The target is the thiamine biosynthesis protein ThiS from Desulfosarcina.

Target sequence: MVYLDDIAIAWQEGMTVADLLDDVAADYHYAVVKLDGRLVSRPHFASTPVTDGSRIVPLPMIAGG

Starting binder, a nanobody numbered sequentially along the chain shown: QVQLVESGGGLVQAGGSLRLSCAASGSFSSIFVMGWYRQAPGKQRDFLAVITSRGRTNYADSVKGRFTISRDNAKNTAYLQMNSLKVEDTAVYYCAALIISGGFHSYWGQGTQVTVSS

Structure prediction before any mutation:
């Protein structure tokens, strides 16, 4: 299982952060997620694999300042 | 605040069908993911199915082909169509949602009992 916040979903081999978040709601964008305690920025979502048992927490978009 | 309300549970004979509903209400921007889980007494909570806002679905192997998740984005409601029910499907079924409401929040329903008799 992979954990998106505290919601468990099925994991598949080869799944990336982009695959997990592919259907993000159109009116909210995530610039950064926390994957097992490390930060992954949006340009790297498609190249960052998710392992079985990973925990992902999307972080709110940070306003400039 | 956000509420998830499940309905459609009950008693059904083996081989029968039930359709569960989960309606989200309250103040939120959007619902990212909705899903269904179940827990039998003395067992861990099991993942069953999830559906994203774009309609992409994932199923647990144990229910693939028998259960179908769908959602009505206009009504903020997810459905679980359960066919070919077996006695081992007896459990409390929980709806869950990942919702955007000034942030990223997970919510769980109260659960609805499904009992499958032989």
């Amino acid at each position: 299982m992979v954990y998106l916040d505290d919601i468990a979903i099925a994991w598949q081999e080869g799944m990336t952060v982009a695959d997990l978040l592919d259907d993000v709601a159109a009116d909210y964008h995530y610039a950064v997620v926390k994957l097992d305690g490390r930060l992954v920025s949006r340009p790297h979502f498609a190249s960052t694999p998710v392992t079985d048992g990973s925990r992902i927490v999307p972080l709110p978009m940070i306003a400039g300042g | 605040q956000v509420q998830l309300v499940e309905s459609g549970g009950g008693l059904v004979q083996a081989g029968g069908s039930l359709r569960l509903s989960c309606a989200a209400s309250g103040s939120f921007s959007s619902i990212f993911v909705m899903g269904w889980y179940r827990q039998a007494p003395g067992k861990q909570r099991d993942f069953l199915a999830v559906i994203t806002s774009r309609g992409r679905t994932n199923y647990a192997d144990s229910v693939k082909g028998r259960f179908t998740i769908s959602r009505d984005n206009a009504k903020n409601t997810a459905y679980l169509q359960m066919n070919s029910l077996k006695v081992e499907d007896t459990a409390v079924y929980y709806c869950a949602a990942l919702i955007i409401s000034g942030g990223f929040h997970s919510y769980w329903g109260q659960g609805t009992q499904v009992t499958v008799s032989s």

Each verdict on binding here rests on how a computer model rates the predicted interface, and the structures are modelled too; nothing has been measured.

The first candidate carries two swaps in CDR3 of the binder, I to V at position 100 and F to H at position 104. Predicted affinity stays level, so the starting design remains the reference. Valine trims a greasy side chain, while histidine replaces a large aromatic ring with a smaller, more polar one. Neither the reference nor the candidate has a dependable modelled pose, so contacts cannot explain the tie.

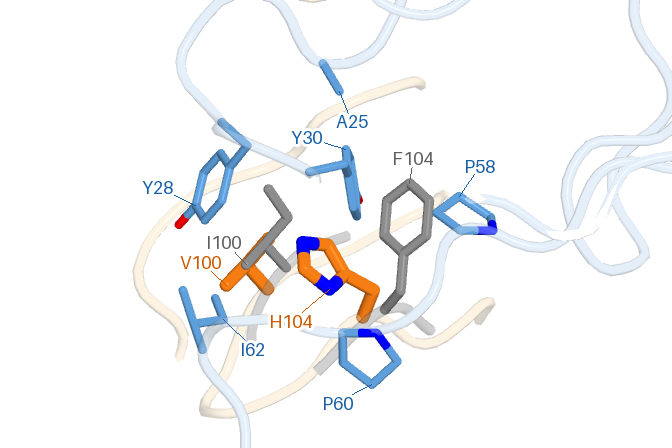
With the old side chains in gray, the new ones in orange and the target in blue, this close-up shows I to V at position 100 and F to H at position 104 near target residues Y28, Y30 and P58. In every panel, a dashed line is a polar contact in that particular model; the description keeps to bonds found in a majority of the models.

The next candidate places two tyrosines side by side in CDR3: A to Y at position 97 and L to Y at position 98. The predicted effect is neutral, and the reference stands. Both swaps add an aromatic ring with a polar hydroxyl, at position 97 in place of a very small side chain. The placement on the target is still unreliable, so it is unclear what either ring would meet.

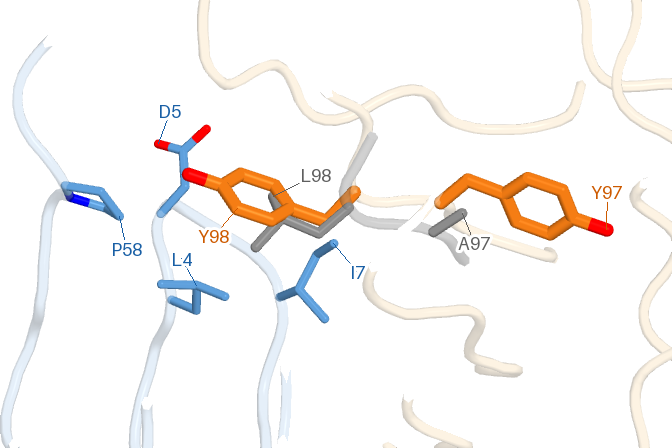
Close-up of A to Y at position 97 and L to Y at position 98, with target residues L4, D5, I7 and P58.

Now two CDR2 swaps, T to N at position 52 and S to H at position 53, join I to M at position 100 in CDR3. The trio is predicted neither to boost nor to diminish binding, and none of it is carried forward. The CDR2 changes keep polar character while adding size, and methionine keeps position 100 hydrophobic. Without a trustworthy pose before or after, no contact can be credited or blamed.

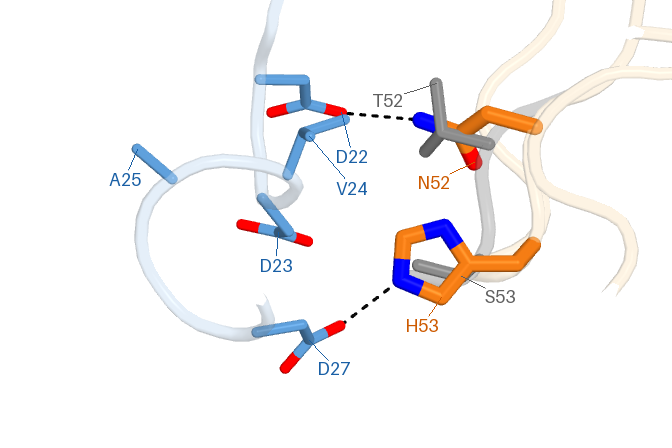
Close-up of T to N at position 52 and S to H at position 53, with target residues D22, D23, V24, A25 and D27.

This candidate combines V to M at position 33 in CDR1 with two arginines in CDR3, I to R at position 100 and S to R at position 106. It is predicted to diminish binding, so the reference is unchanged. The arginines bring bulk and positive charge, and the target has many acidic residues, yet that general match does not rescue the set. The pose is too uncertain to say which of the three swaps does the harm.

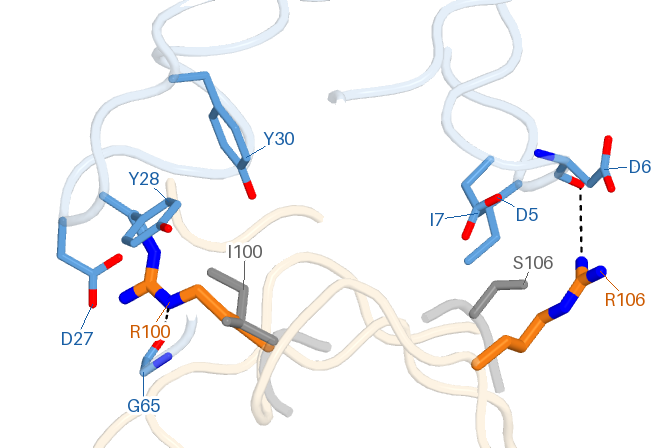
Close-up of I to R at position 100 and S to R at position 106, with target residues D5, D6, D27, Y28 and Y30.

Here A to Y at position 97 is tried alone. Predicted affinity does not move, and alanine stays in the reference. This matches the earlier pair that contained the same swap: in neither setting does a tyrosine here bring a predicted gain. The contacts remain unresolved, so the reason stays open.

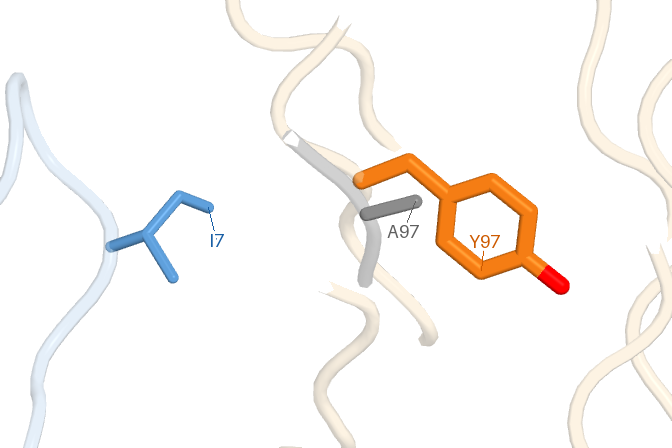
Close-up of A to Y at position 97, with target residue I7.

Another single swap follows, S to N at position 106 in CDR3. The predicted effect is negative, and serine is kept. Asparagine is also polar and uncharged but larger, so added size may be what this position resists. That is only an inference, because neither version has a settled pose from which to read contacts.

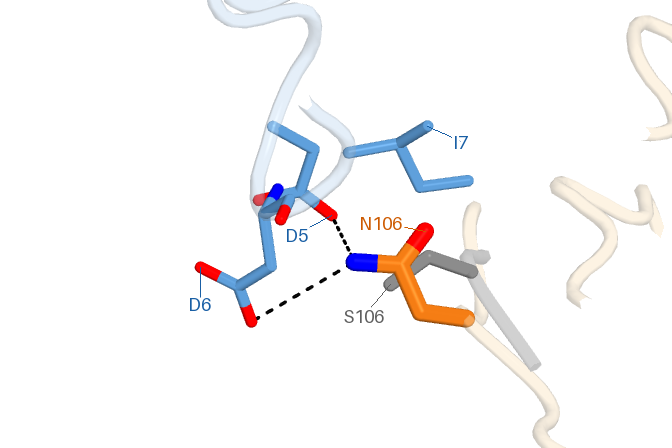
Close-up of S to N at position 106, with target residues D5, D6 and I7.

The next candidate pairs V to L at position 33 in CDR1 with F to W at position 104 in CDR3. Predicted affinity increases, and both swaps enter the reference. A dependable pose now appears. W104 of the binder rests against D5, L21, V57 and P58 of the target, and its side chain hydrogen-bonds to the backbone of I56. L33 makes only light contact with L4 and I9. Tryptophan offers a broad aromatic surface plus a polar group, which plausibly suits this mostly greasy patch, but the pair was not separated, so the gain belongs to both.

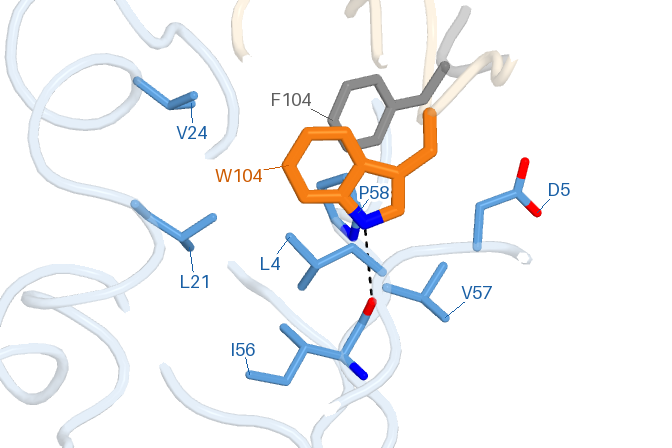
Close-up of F to W at position 104, with target residues D5, L21, I56, V57 and P58.

Three swaps are then made on that reference: F to H at position 32 and L to D at position 33, both in CDR1, and G to R at position 102 in CDR3. Together they are predicted to destabilize the complex, and all are dropped. In the reference, F32 lies against D23 and V24, L33 lightly meets L4 and I9, and G102 grazes P60. None of these contacts survives in a reliable pose. A charged aspartate facing the hydrophobic L4 and I9 is a likely problem, though the shares of the three swaps cannot be told apart.

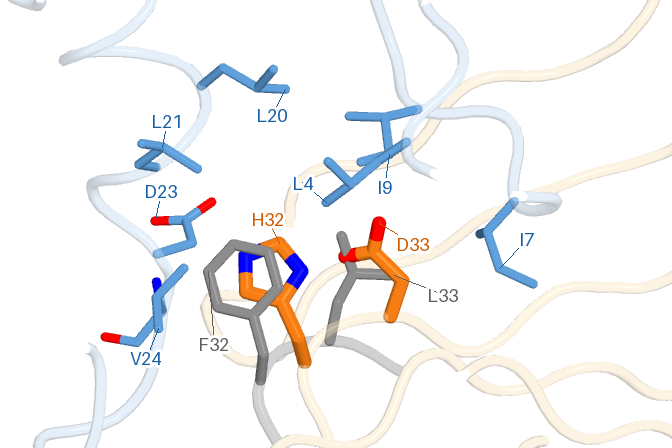
Close-up of F to H at position 32 and L to D at position 33, with target residues L4, I9, D23 and V24.

T to H at position 52, in CDR2, comes next on its own. The predicted effect is nil, and threonine stays. T52 hydrogen-bonds to D23 of the target and rests against it; H52 keeps the touch but loses the hydrogen bond. In CDR3, S106 also gives up its contact with D5. These losses would suggest a weaker complex, so the contacts do not explain the level result.

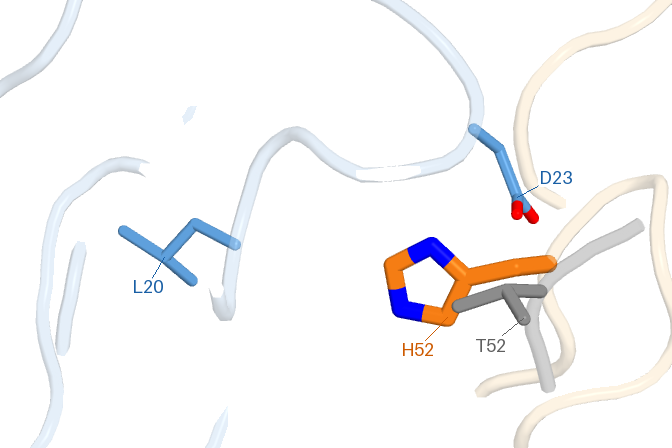
Close-up of T to H at position 52, with target residues L20 and D23.

One position along in CDR2, the swap is S to M at position 53. Predicted affinity again holds steady, and serine remains. S53 only brushes D23, while the longer M53 brushes both D23 and D27. Elsewhere, W104 loses its hydrogen bond to the backbone of I56. Methionine's greasy side chain has little to offer two acidic residues, which may be why the extra reach brings no predicted benefit.

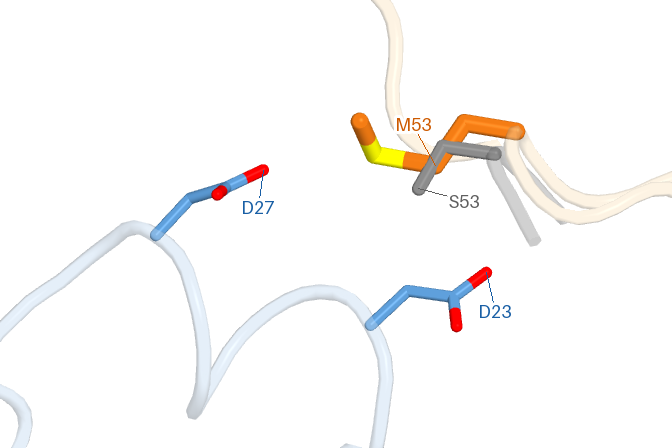
Close-up of S to M at position 53, with target residues D23 and D27.

This candidate changes only CDR1, with F to L at position 32. It is predicted to boost binding, and L32 joins the reference. F32 sat against D23 and V24; L32 instead meets V24, A25 and Y28. Around it, L33 gains contact with V24, while R54 and R56 of CDR2 form salt bridges with D27 and D23. There are costs: T52 loses its hydrogen bond to D23, R54 its contact with D23, and I100 its contact with Y30. A smaller hydrophobic side chain may let the loops settle better here, and since the swap stands alone, the predicted gain is its own.

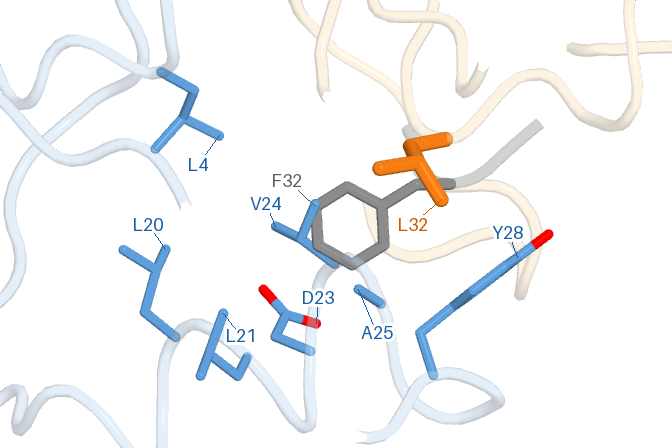
Close-up of F to L at position 32, with target residues D23, V24, A25 and Y28.

Three loops change at once in the next candidate: S to T at position 30 in CDR1, R to T at position 56 in CDR2, and L to I at position 98 in CDR3. Predicted affinity decreases sharply, and the reference keeps its original residues. There, S30 hydrogen-bonds to Y28, R56 holds a salt bridge with D23, and L98 lies against L4 and I7. No dependable pose remains after the swaps. Threonine carries no charge and so cannot replace the salt bridge, a plausible part of the loss, but the other two swaps may contribute.

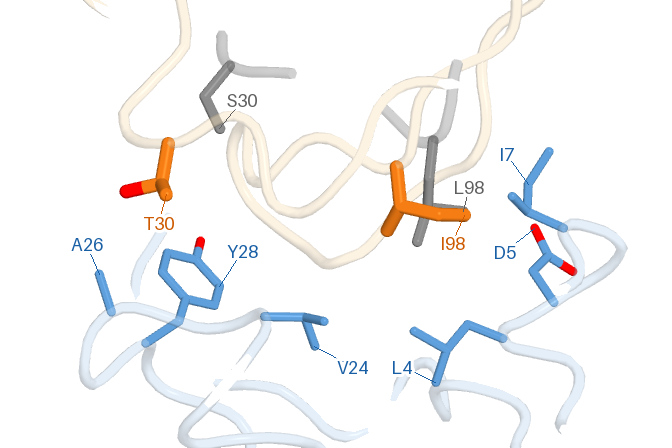
Close-up of S to T at position 30 and L to I at position 98, with target residues L4, I7 and Y28.

The following candidate joins T to H at position 52 and R to Y at position 54, both in CDR2, with S to L at position 106 in CDR3. It is predicted to destabilize the complex strongly, and nothing is carried forward. In the reference, T52 lightly meets D23, and R54 forms a salt bridge with D27. S106 hydrogen-bonds to D5 through both its backbone and its side chain, and sits against D6 and I7. The new pose is unreliable. Tyrosine and leucine lack the charge and the polar group, respectively, that made these links, which may explain the drop; the damage cannot be divided among the swaps.

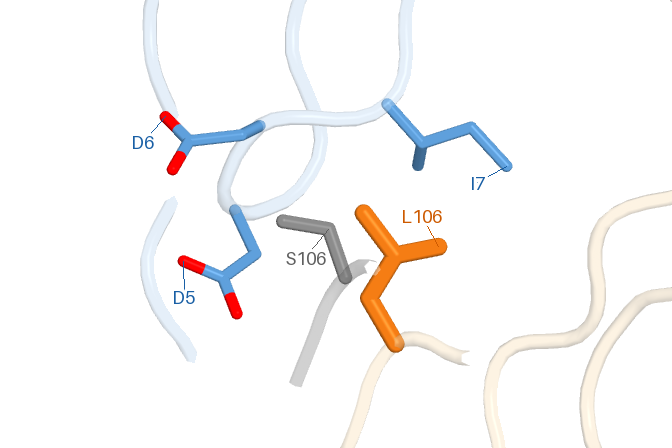
Close-up of S to L at position 106, with target residues D5, D6 and I7.

Now all the swaps lie in CDR3: A to D at position 97, G to P at position 102 and S to L at position 106. The predicted effect is again strongly negative, and the reference holds. A97 had a faint contact with I7, G102 one with P60, and S106 its hydrogen bonds to D5. All vanish from any trustworthy pose. Leucine's side chain cannot form the hydrogen bond that serine's does, one likely cost, although the aspartate and proline are equally untested alone.

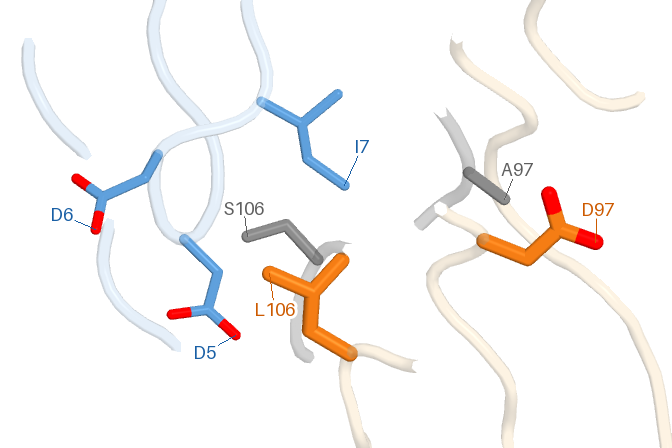
Close-up of A to D at position 97 and S to L at position 106, with target residues D5, D6 and I7.

Next come L to V at position 33 in CDR1 and I to E at position 100 in CDR3. The pair is predicted to stabilize the complex, and both swaps enter the reference, returning position 33 to its starting residue. L33 touched V24; V33 meets I7, I9 and V24. I100 lay against Y28, whereas E100 touches Y30 and hydrogen-bonds to it. T52 regains its hydrogen bond to D23 and also meets V24. In exchange, S30 loses its hydrogen bond to Y28, L32 its contact with Y28, and Y37 its hydrogen bond to the backbone of A8. Glutamate's ability to hydrogen-bond with a tyrosine may help, but the pair shares the credit.

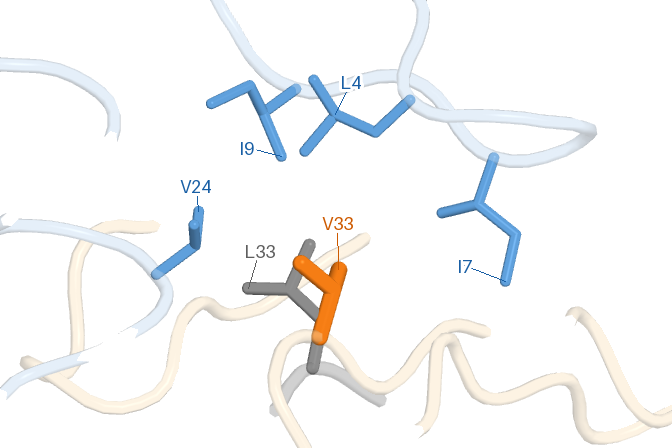
Close-up of L to V at position 33, with target residues L4, I7, I9 and V24.

A lone CDR2 swap follows, R to N at position 54. It is predicted to diminish binding, and arginine stays. R54 hydrogen-bonds through its side chain to the backbone of D22, pairs backbone to backbone with D23, and rests against D23. N54 keeps only the link to D22, and neighboring S53 loses its hydrogen bond to the backbone of D23. Asparagine is shorter and uncharged, so it probably makes a poorer partner for this acidic stretch.

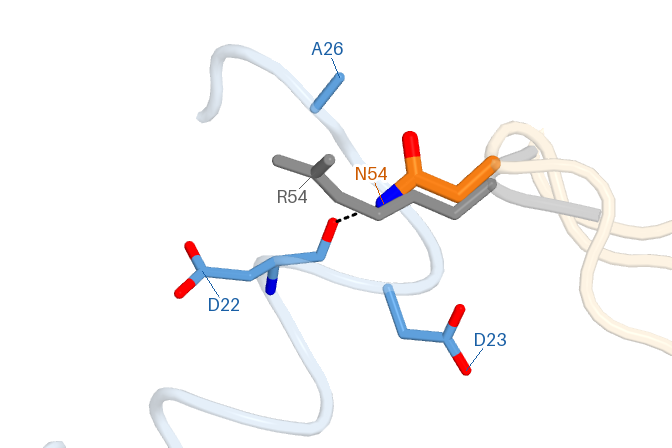
Close-up of R to N at position 54, with target residues D22, D23 and A26.

Both CDR2 arginines change in this candidate, R to H at position 54 and R to Q at position 56, along with S to L at position 106 in CDR3. Predicted affinity falls steeply, and all three original residues remain. R56 had a salt bridge with D23, a side-chain hydrogen bond to the backbone of A10, and contact with Q12. R54 held D22 and D23, and S106 held D5 and D6. None of this persists in a dependable pose. Glutamine is polar but uncharged, so losing the salt bridge is a reasonable partial explanation, with the other swaps still in play.

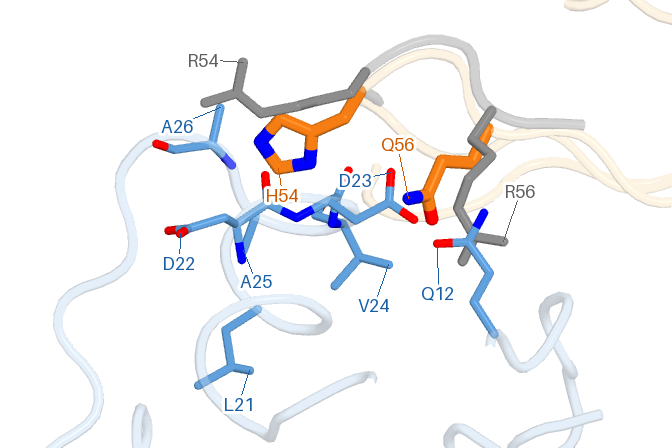
Close-up of R to H at position 54 and R to Q at position 56, laid onto the earlier design's pose, with target residues Q12, D22, D23 and V24.

The last candidate combines M to W at position 34 in CDR1, S to G at position 53 in CDR2 and G to D at position 102 in CDR3. It is predicted to boost binding, and all three swaps are adopted. Neither M34 nor W34 has a lasting contact with the target. S53 used its side chain to hydrogen-bond to the backbone of D23 and V24; G53, with no side chain to offer, pairs backbone to backbone with D23. D102 just reaches P60, and R54 gains a salt bridge with D22. V33 gives up I7, and T52 gives up V24. The stronger charge pairing at R54 may help, but no single swap can claim the gain.

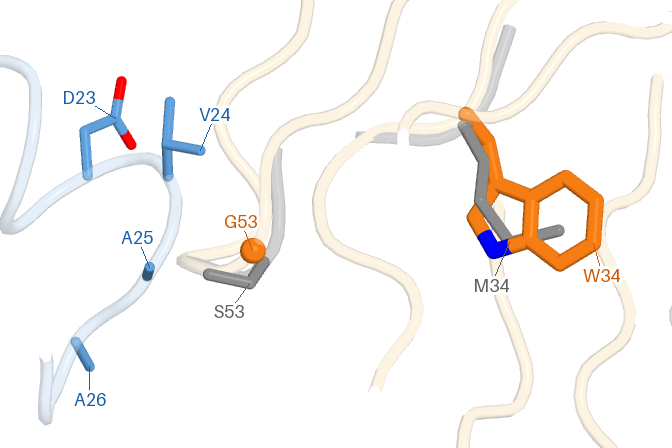
Close-up of M to W at position 34 and S to G at position 53, with target residues D23, V24, A25 and A26.

That candidate is the overall best, predicted to bind far better than the starting design, with a confident modelled interface. It differs from the start at positions 32, 34, 53, 100, 102 and 104.

Final binder sequence: QVQLVESGGGLVQAGGSLRLSCAASGSFSSILVWGWYRQAPGKQRDFLAVITGRGRTNYADSVKGRFTISRDNAKNTAYLQMNSLKVEDTAVYYCAALIESDGWHSYWGQGTQVTVSS

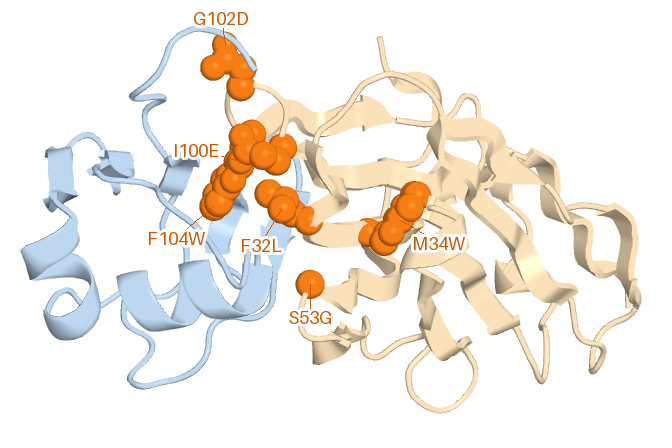
The whole final complex, with the target in pale blue, the binder in pale orange, and the side chains that differ from the start as orange spheres.

For this target, the predictions favor a binder that joins a greasy center to a charged and polar rim. At position 104, a broad aromatic side chain suits the patch around L4, L21, V57 and P58; tryptophan arrived alongside another swap, so its own share is unproven. Position 32 favors leucine over phenylalanine, the clearest single gain. Position 33 suits a modest hydrophobic residue against I9 and V24, and aspartate there is best avoided. L98 also lies against L4, though its replacements were never tested alone.

Against the acidic stretch D22 and D23, the predictions favor arginine at positions 54 and 56. Asparagine at 54 lowers predicted binding by itself; the other replacements at these two positions failed only in company. T52 adds a hydrogen bond to D23, but histidine there once proved neutral, so it looks less critical. Glycine is acceptable at 53, where its backbone still pairs with D23.

Position 106 calls for a small polar residue beside D5 and D6. Serine fits, asparagine alone is predicted to be worse, and every set containing arginine or leucine there also loses ground. Glutamate at position 100 can hydrogen-bond to Y30, although its benefit was seen only with a partner swap. The same caution covers W34 and D102, whose contacts are absent or faint. The main things to avoid are losing the arginines that face the acids, putting bulk at 106, and placing charge against the greasy center.